# Shaping a nanobody against the repressor CzrA

The starting design is a 117-residue nanobody that sits on a mostly helical surface of CzrA, an HTH-type transcriptional repressor from Limosilactobacillus.

Target sequence: MLSNEKRIRILYLLENHSFNVSELSEQLELPQPSVSHQLALLRQYQLVQAHRDGKQIFYTLDDPHIIEVLNDMLAHVQHTMNHRDHWNHQI

Starting nanobody: QVQLVESGGGLVQPGGSLRLSCAASRSISSLLLVGWYRQAPGKERESVASHIMIFGIYYADSVKGRFTISRDNAKNTVYLQMNSLKPEDTAVYYCTTYSRRDGSYSWGQGTQVTVSS

This is the structural model for those sequences.
Amino acid sequence: MLSNEKRIRILYLLENHSFNVSELSEQLELPQPSVSHQLALLRQYQLVQAHRDGKQIFYTLDDPHIIEVLNDMLAHVQHTMNHRDHWNHQI
Amino acid sequence: QVQLVESGGGLVQPGGSLRLSCAASRSISSLLLVGWYRQAPGKERESVASHIMIFGIYYADSVKGRFTISRDNAKNTVYLQMNSLKPEDTAVYYCTTYSRRDGSYSWGQGTQVTVSS
Repeated sequence: MLSNEKRIRILYLLENHSFNVSELSEQLELPQPSVSHQLALLRQYQLVQAHRDGKQIFYTLDDPHIIEVLNDMLAHVQHTMNHRDHWNHQI
Repeated sequence: QVQLVESGGGLVQPGGSLRLSCAASRSISSLLLVGWYRQAPGKERESVASHIMIFGIYYADSVKGRFTISRDNAKNTVYLQMNSLKPEDTAVYYCTTYSRRDGSYSWGQGTQVTVSS
């Protein structure tokens, strides 16, 4: 799974729910270090927030506007059959 | 709220090139999206190229390999390099951004590109 896809799936999981790293790793079927790395990047860009609750850290969306932008892009790609693969390879 | 001013459009022969520029009124490094759309007469506005933060760059299939989006954060400017232009690329080209501060898209006034012999 490409890094762009990992970041997008994390954001969609956090859209309506908070998760810790273990829960996200389970949902994404990815190793915890991989998920933790992506969360650090998303936090750096102020797209997610970390919240400490005792011994655990939970993540939520920081700015839901990114979901609006991603939804617009994905709807556009569906109009042009096969374009879902295009942006998975662009950085 | 972000002010966008496009330039670089014009008349060009098929196979020619143009470079569009879009000057933004504030820093583009923090914008969720910078991109280019186009609208031909009688057609719906369509996305041409978009750069979405750390999520990558998207091109429409019709321009892939011919057009390149780029940016200069120091100049707050977005570019669209258009090579191997075809008559079907004729349209008004709009720069767009999505700002977290505004919670919405901003659009320029557009620049006309005409590809004709």

Residues are numbered sequentially along each chain, without an antibody numbering scheme. All structures and effects on binding here are a prediction model's presumably reasonable guesses, not measurements.

In the binder's CDR2 loop, Ile54 and Phe55 form backbone hydrogen bonds to target Arg7 and Asn4, respectively, and rest in a largely hydrophobic patch. Leu32 and Leu33 of CDR1 lie against target Val69, as does Ile52 of CDR2. From CDR3, Tyr98, Arg100 and Tyr105 reach the target's acidic Glu68, Asp63 and Asp72. This design is the first lead, and each round mutates the current lead.

## Round 1

Q: What happens with Met53→Ile in CDR2 and Tyr105→Ala in CDR3?

A: The pair is predicted to impair binding severely. Met53 lies against target Tyr45 and Leu47, while Tyr105 hydrogen-bonds to target Asp72. Isoleucine branches close to the backbone, and alanine has no hydroxyl to offer. The variant cannot be placed reliably on the target, and either mutation could be responsible.

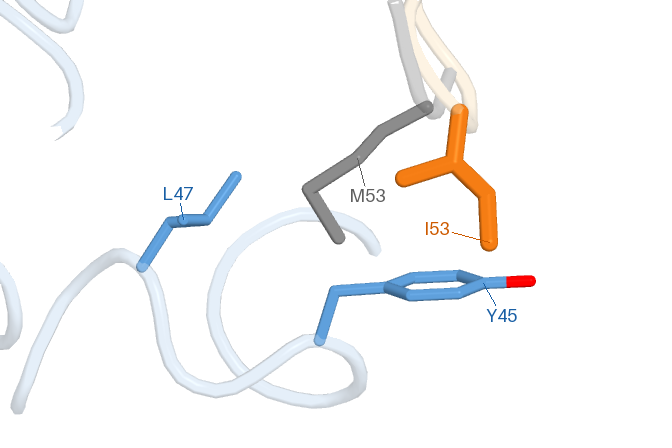
Met53→Ile beside target Tyr45 and Leu47, with the old side chain gray, the new one orange and target residues blue. Dashes in these pictures mark polar contacts in a single prediction; a bond that most other predictions lack is treated as absent in the text.

## Round 2

Q: How does Tyr105→Val fare on its own?

A: It is expected to hurt badly, and no dependable pose emerges. Valine lacks both the ring and the hydroxyl of tyrosine, so losing the packing and hydrogen bond with target Asp72 is a likely cause.

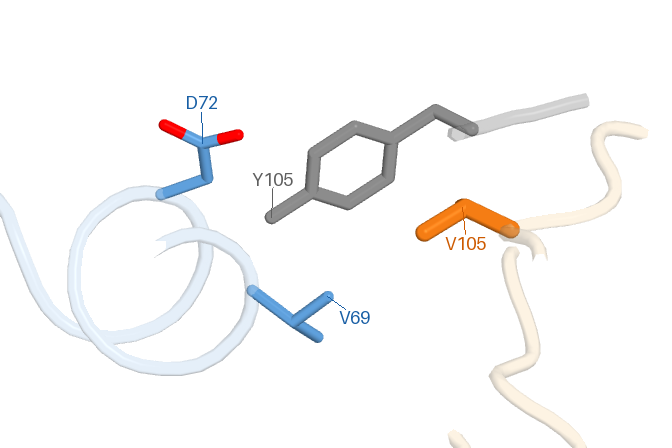
Tyr105→Val with target Val69 and Asp72.

## Round 3

Q: What comes of pairing Phe55→Met in CDR2 with Tyr98→Trp in CDR3?

A: This variant is predicted to bind far worse. Phe55 sits among target Ile8, Leu11, Leu42, Leu47 and Ile66, while Tyr98 touches target His65 and Val69 and hydrogen-bonds to Glu68. Methionine trades a ring for a flexible chain, and tryptophan adds bulk without a hydroxyl. The new pose is uncertain, and this round cannot separate the two effects.

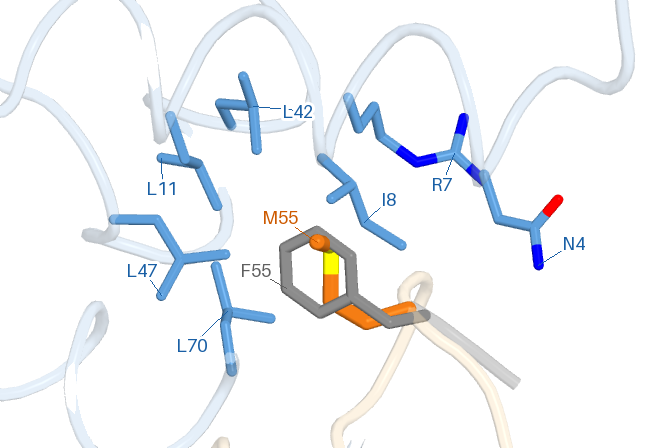
Phe55→Met among target Asn4, Arg7, Ile8, Leu11, Leu42, Leu47 and Leu70.

## Round 4

Q: What about Leu32→Lys in CDR1 together with Phe55→Leu?

A: The combination is predicted to be strongly deleterious, with no trustworthy placement. Leu32 rests on target His65, Ile66 and Val69, where lysine might have to bury its charge. Leucine at binder position 55 may also fit its patch poorly, but neither mutation is tested alone.

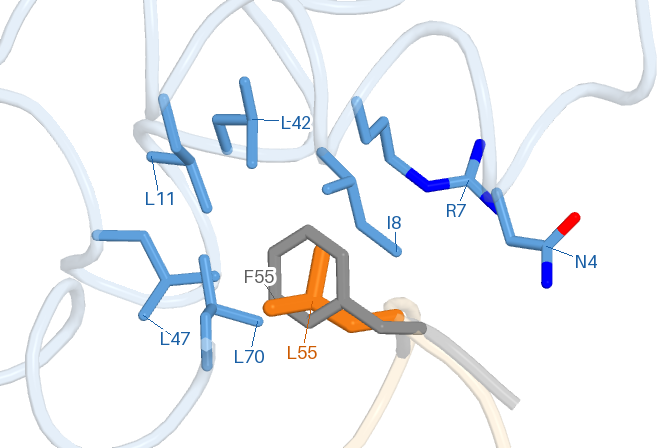
Phe55→Leu among target Asn4, Arg7, Ile8, Leu11, Leu42, Leu47 and Leu70.

## Round 5

Q: How does the design respond to Phe55→Met and Tyr59→Arg, both in CDR2?

A: It is predicted to bind better and becomes the current lead, carrying both mutations forward. Met55 keeps the backbone hydrogen bond to target Asn4 and the contacts with Arg7, Ile8 and Leu11. It gives up target Leu42, Leu47 and Ile66 but reaches Leu70, while the binder's Ile54 takes over target Leu42 and Leu47.

A flexible methionine may let the two neighbors share this patch more comfortably. Binder position 59 makes no lasting contact before or after, though it could contribute indirectly. Since Met55 is tolerated here, suspicion for round 3 falls more on Tyr98→Trp.

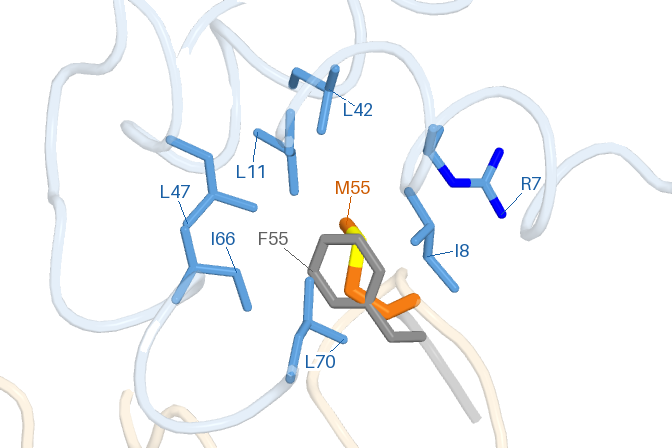
Phe55→Met with target Arg7, Ile8, Leu11, Leu42, Leu47, Ile66 and Leu70.

## Round 6

Q: What follows from Ile54→Leu in CDR2 and Tyr98→Asp?

A: Together they are expected to hurt. Leu54 retains the backbone hydrogen bond to target Arg7 but no longer packs against Arg7 or Leu47. Asp98 hydrogen-bonds to target His65 and loses Glu68 and Val69, perhaps because it is short and repelled by the glutamate. The binder's Arg101 gains a salt bridge to target Asp62, apparently too little to compensate.

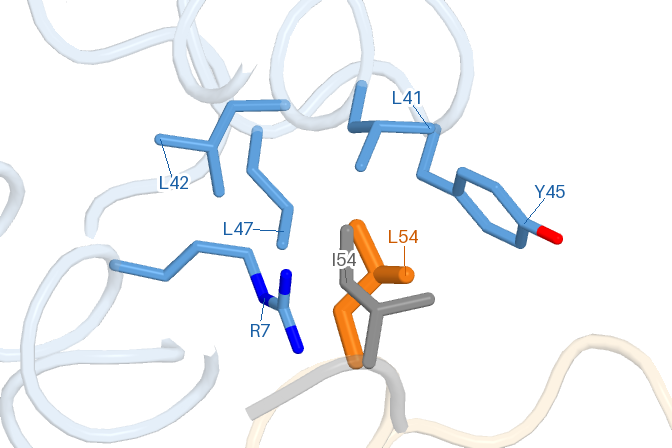
Ile54→Leu with target Arg7, Leu41, Leu42, Tyr45 and Leu47.

## Round 7

Q: What if two CDR2 neighbors change together, as Met53→Ile and Ile54→Tyr?

A: Binding is predicted to be much worse. In the current lead, Met53 touches target Tyr45, and Ile54 nestles among target Arg7, Leu41, Leu42, Tyr45 and Leu47. Tyrosine may be too large for that space, though there is no reliable pose to confirm it. Met53→Ile, also present in round 1, could equally be at fault.

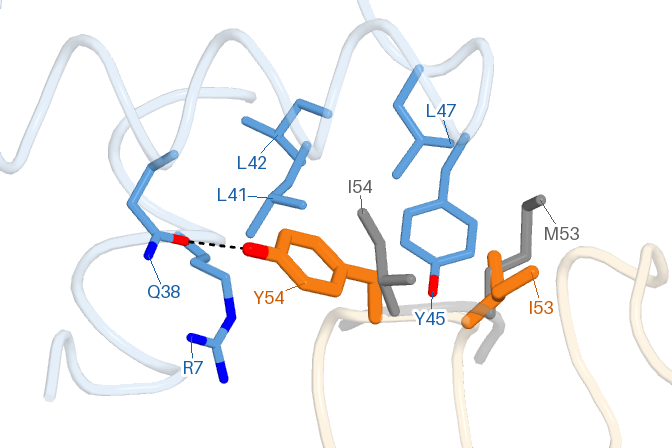
Ile54→Tyr and Met53→Ile with target Arg7, Gln38, Leu41, Leu42, Tyr45 and Leu47.

## Round 8

Q: What does Tyr105→Ile do in CDR3?

A: It is predicted to impair binding greatly, leaving the nanobody's placement unresolved. Like valine, isoleucine cannot donate a side-chain hydrogen bond to target Asp72. A purely hydrophobic group seems a poor substitute beside this carboxylate.

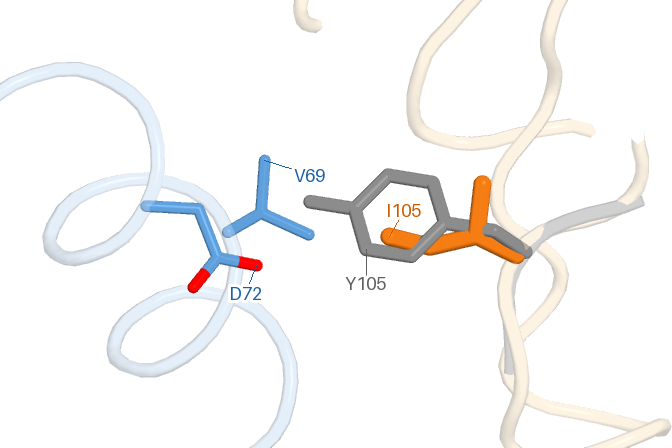
Tyr105→Ile near target Val69 and Asp72, with the variant laid onto the earlier design's pose.

## Round 9

Q: How do Met53→Trp in CDR2 and Tyr98→Asn in CDR3 play out?

A: They are expected to hurt a great deal. The nanobody adopts a different pose, with Trp53 reaching beyond target Tyr45 to Arg7, Leu41 and Leu42, which binder Ile54 covers in the current lead. Asn98 touches target Met73 in place of His65, Glu68 and Val69. The bulky tryptophan, the loss of tyrosine's contacts, or both may drive the rearrangement.

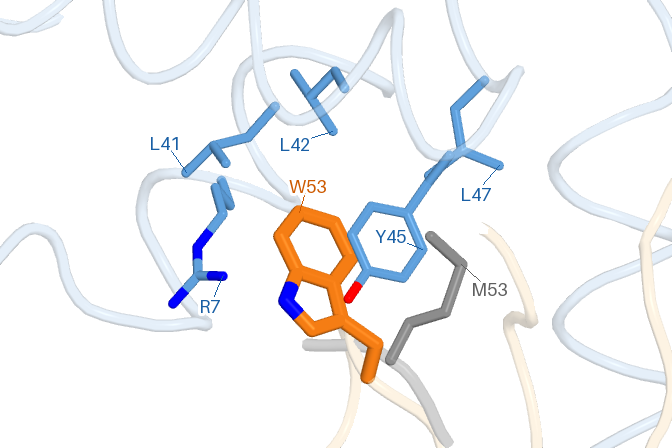
Met53→Trp with target Arg7, Leu41, Leu42, Tyr45 and Leu47, the old binder laid onto the new pose.

## Round 10

Q: What is the effect of Leu32→Ile in CDR1 with Tyr58→Ile in CDR2?

A: The variant is predicted to bind far worse. Binder position 32 moves from target His65 and Ile66 to Met73, and binder position 58 from target Met73 and Val77 to Val77 and Met81. The framework's Ser47 picks up target Thr80 and Met81, but the binder's Leu33 and Ile52 leave target Val69. The nanobody appears to slide to a less favorable position, though which mutation moves it is unclear.

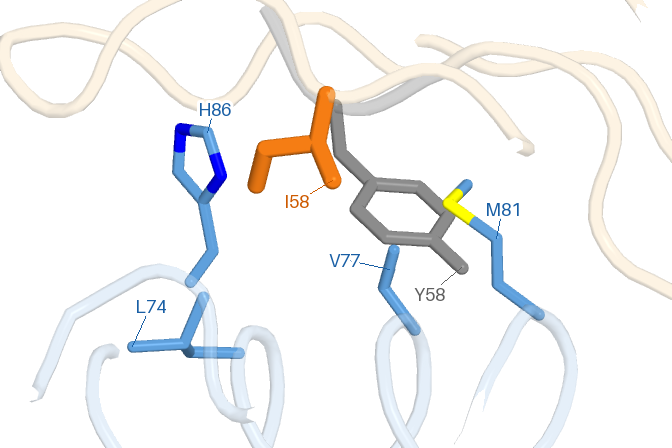
Tyr58→Ile with target Leu74, Val77, Met81 and His86, the old binder laid onto the new pose.

## Round 11

Q: Where does Ser50→Tyr in CDR2 take the design?

A: This mutation is predicted to be deleterious. Serine only grazes target Met73, whereas tyrosine lies against Val77 and Met81 in a shifted pose. The binder's Leu32 trades target His65 and Ile66 for Tyr45 and Leu47, and its Leu33 loses target Val69. There is probably too little room for the ring in the original arrangement.

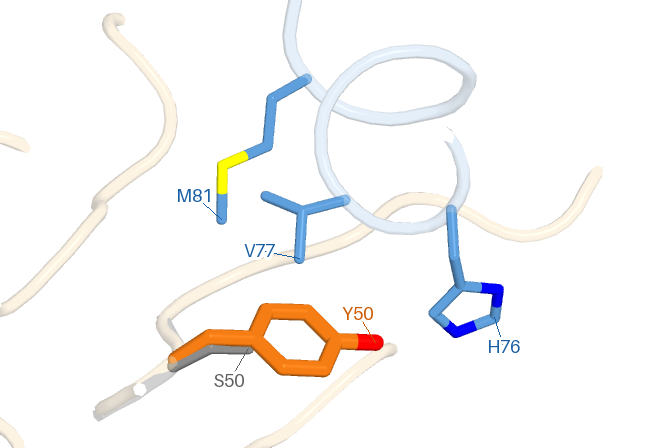
Ser50→Tyr with target His76, Val77 and Met81, the old binder laid onto the new pose.

## Round 12

Q: What results from Ser50→Trp combined with Tyr105→Met?

A: The two are predicted to impair binding heavily, and no convincing complex forms. Tryptophan may crowd the space near target Met73, while methionine cannot reproduce tyrosine's hydrogen bond to target Asp72. Both readings agree with earlier single mutations, but their shares are unknown.

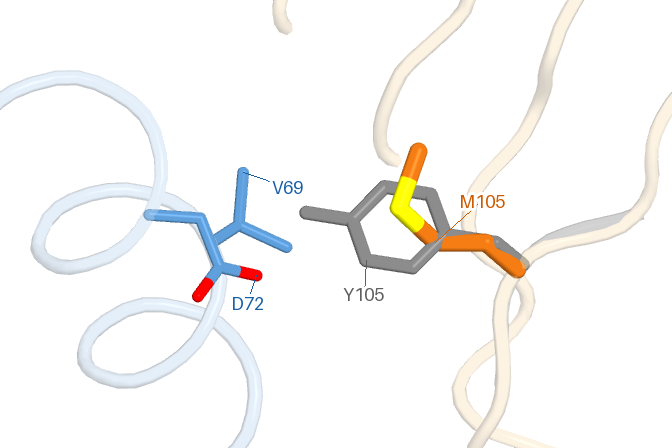
Tyr105→Met near target Val69 and Asp72, with the variant laid onto the earlier design's pose.

## Round 13

Q: How does the interface take Leu32→Phe in CDR1 and Met53→Tyr in CDR2?

A: This pairing is expected to hurt considerably. Phe32 keeps target Ile66, drops His65 and adds Leu47, Val69 and Leu70, while Tyr53 stays on target Tyr45. The pose shifts, pulling binder Ile52 off target Val69 and binder Ile54 off target Arg7 and Leu41. One or both new rings may be accommodated at the expense of CDR2's fit.

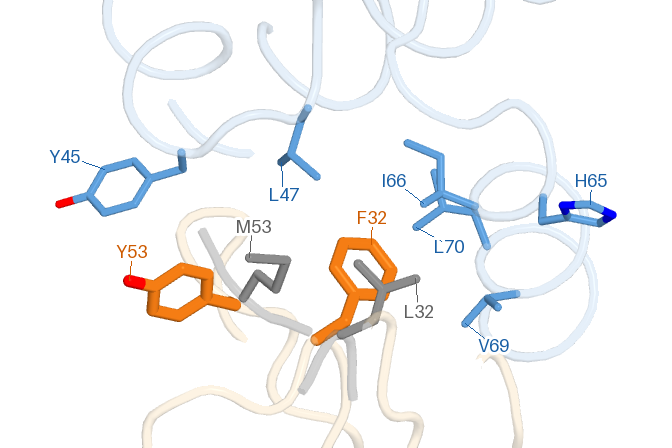
Leu32→Phe and Met53→Tyr with target Tyr45, Leu47, His65, Ile66, Val69 and Leu70.

## Round 14

Q: What does Ile54→Leu do by itself?

A: It is predicted to be roughly neutral and is not carried forward. Leucine loses target Leu41 and Leu47 but keeps Arg7, Leu42 and Tyr45, along with the backbone hydrogen bond. A similarly sized aliphatic residue seems acceptable here, which points to Tyr98→Asp as the main liability in round 6.

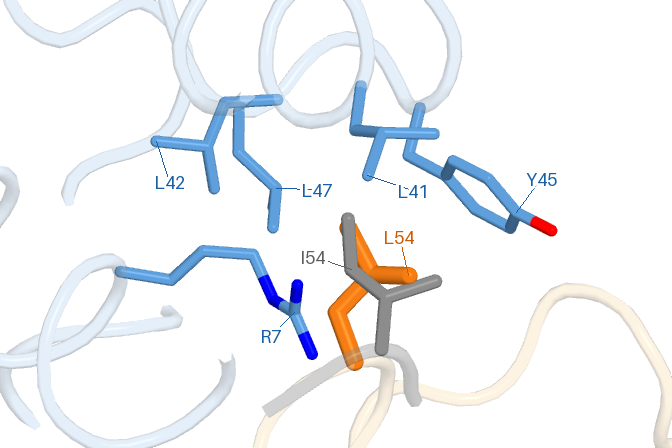
Ile54→Leu beside target Arg7, Leu41, Leu42, Tyr45 and Leu47.

## Round 15

Q: How does Arg100→Leu in CDR3 turn out?

A: It is predicted to be highly deleterious. Arg100 forms a salt bridge with target Asp63 and hydrogen-bonds to the backbone of target Tyr45 and Gln46. Leucine's side chain can do neither, which plausibly explains why the variant has no well-defined pose.

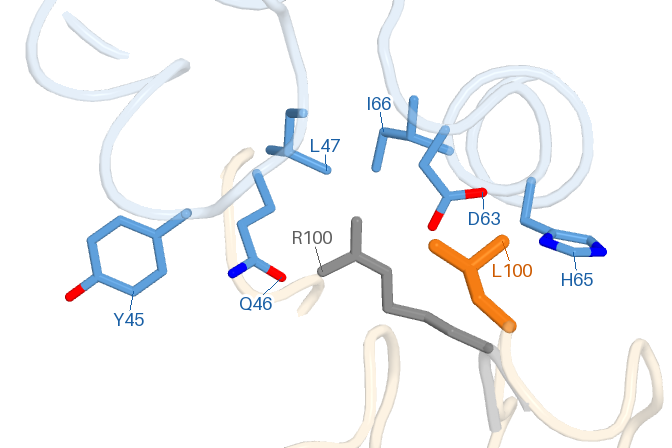
Arg100→Leu near target Tyr45, Gln46, Leu47, Asp63, His65 and Ile66, with the variant laid onto the earlier design's pose.

## Round 16

Q: What happens with Leu32→Tyr in CDR1 and Tyr58→Phe in CDR2?

A: The pair is predicted to improve binding, and both mutations enter the current lead. Tyr32 keeps target His65 and Ile66, adds Leu47 and Val69, and hydrogen-bonds to Asp63. Phe58 stays on target Met73 and releases Val77. The binder's Arg100 gains a salt bridge to target Asp62 while losing its bond to the backbone of target Tyr45.

Tyrosine seems well suited to position 32, where a hydrophobic surface meets an acidic edge. However, its contribution cannot be separated from that of Phe58.

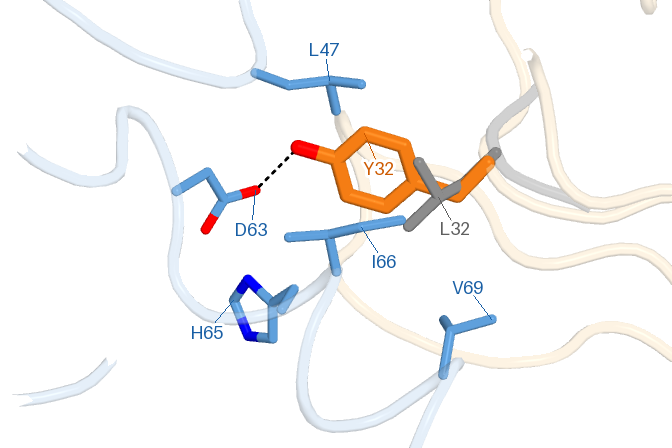
Leu32→Tyr with target Leu47, Asp63, His65, Ile66 and Val69.

## Round 17

Q: What is the effect of Ile52→Val in CDR2?

A: It is expected to help, and it joins the current lead. Valine keeps target Val69 and Met73 but loses Leu70, while the binder's Leu33 now reaches target Met73. The smaller side chain may let CDR1 settle closer, although the contacts alone do not clearly explain the gain.

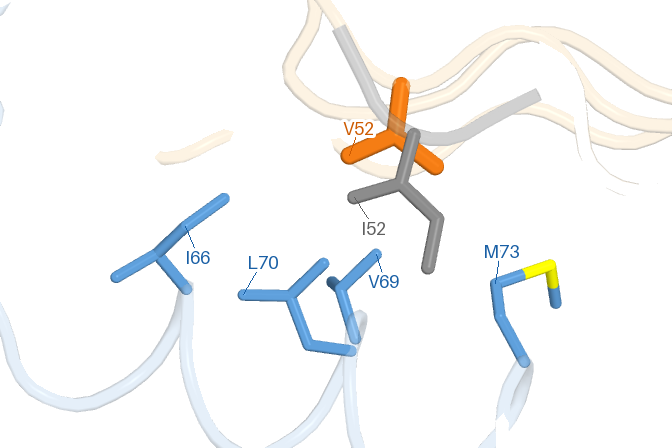
Ile52→Val with target Ile66, Val69, Leu70 and Met73.

## The resulting design

The best design overall comes from round 17 and is predicted to bind far better than the start, with a confidently modelled interface. It carries Leu32→Tyr, Ile52→Val, Phe55→Met, Tyr58→Phe and Tyr59→Arg.

Final nanobody: QVQLVESGGGLVQPGGSLRLSCAASRSISSLYLVGWYRQAPGKERESVASHVMIMGIFRADSVKGRFTISRDNAKNTVYLQMNSLKPEDTAVYYCTTYSRRDGSYSWGQGTQVTVSS

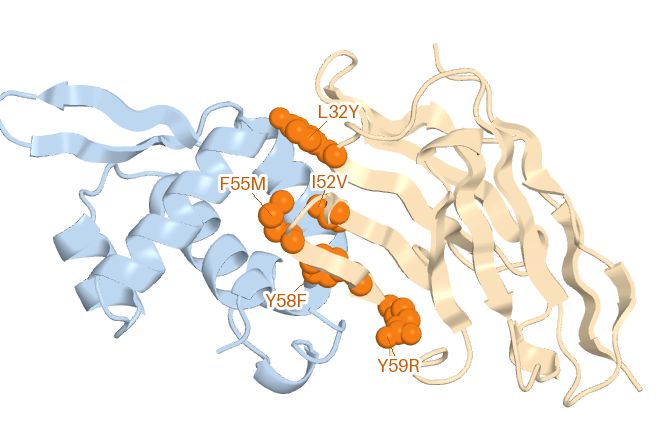
The whole final complex, with the target pale blue, the binder pale orange and the side chains that differ from the start as orange spheres.

## What this target wants from a binder

The predictions favor a hydrophobic center built from moderately sized side chains. Isoleucine or leucine at binder position 54 covers target Leu42 and Tyr45, and methionine at 55 meets target Ile8, Leu11, Ile66 and Leu70. Their backbones hydrogen-bond to target Arg7 and Asn4. The binder's Leu33, Val52 and Phe58 cover the surface around target Met73, with valine preferred over isoleucine at 52.

Around that center, they favor partners for the target's acidic residues: binder Tyr105 for target Asp72, and binder Arg100 near target Asp62 and Asp63. Single mutations support both choices. Binder Tyr32, bonded to target Asp63, and binder Tyr98, resting on target His65 and Val69, have less direct support from paired mutations.

The predictions argue against aliphatic replacements at binder positions 100 and 105, and against large rings at 50. Every replacement of binder Met53 or Tyr98 also fares poorly, though always alongside another mutation. New contacts that come with a displaced nanobody are consistently disfavored, so the preferred mutations refine the fit while preserving the pose.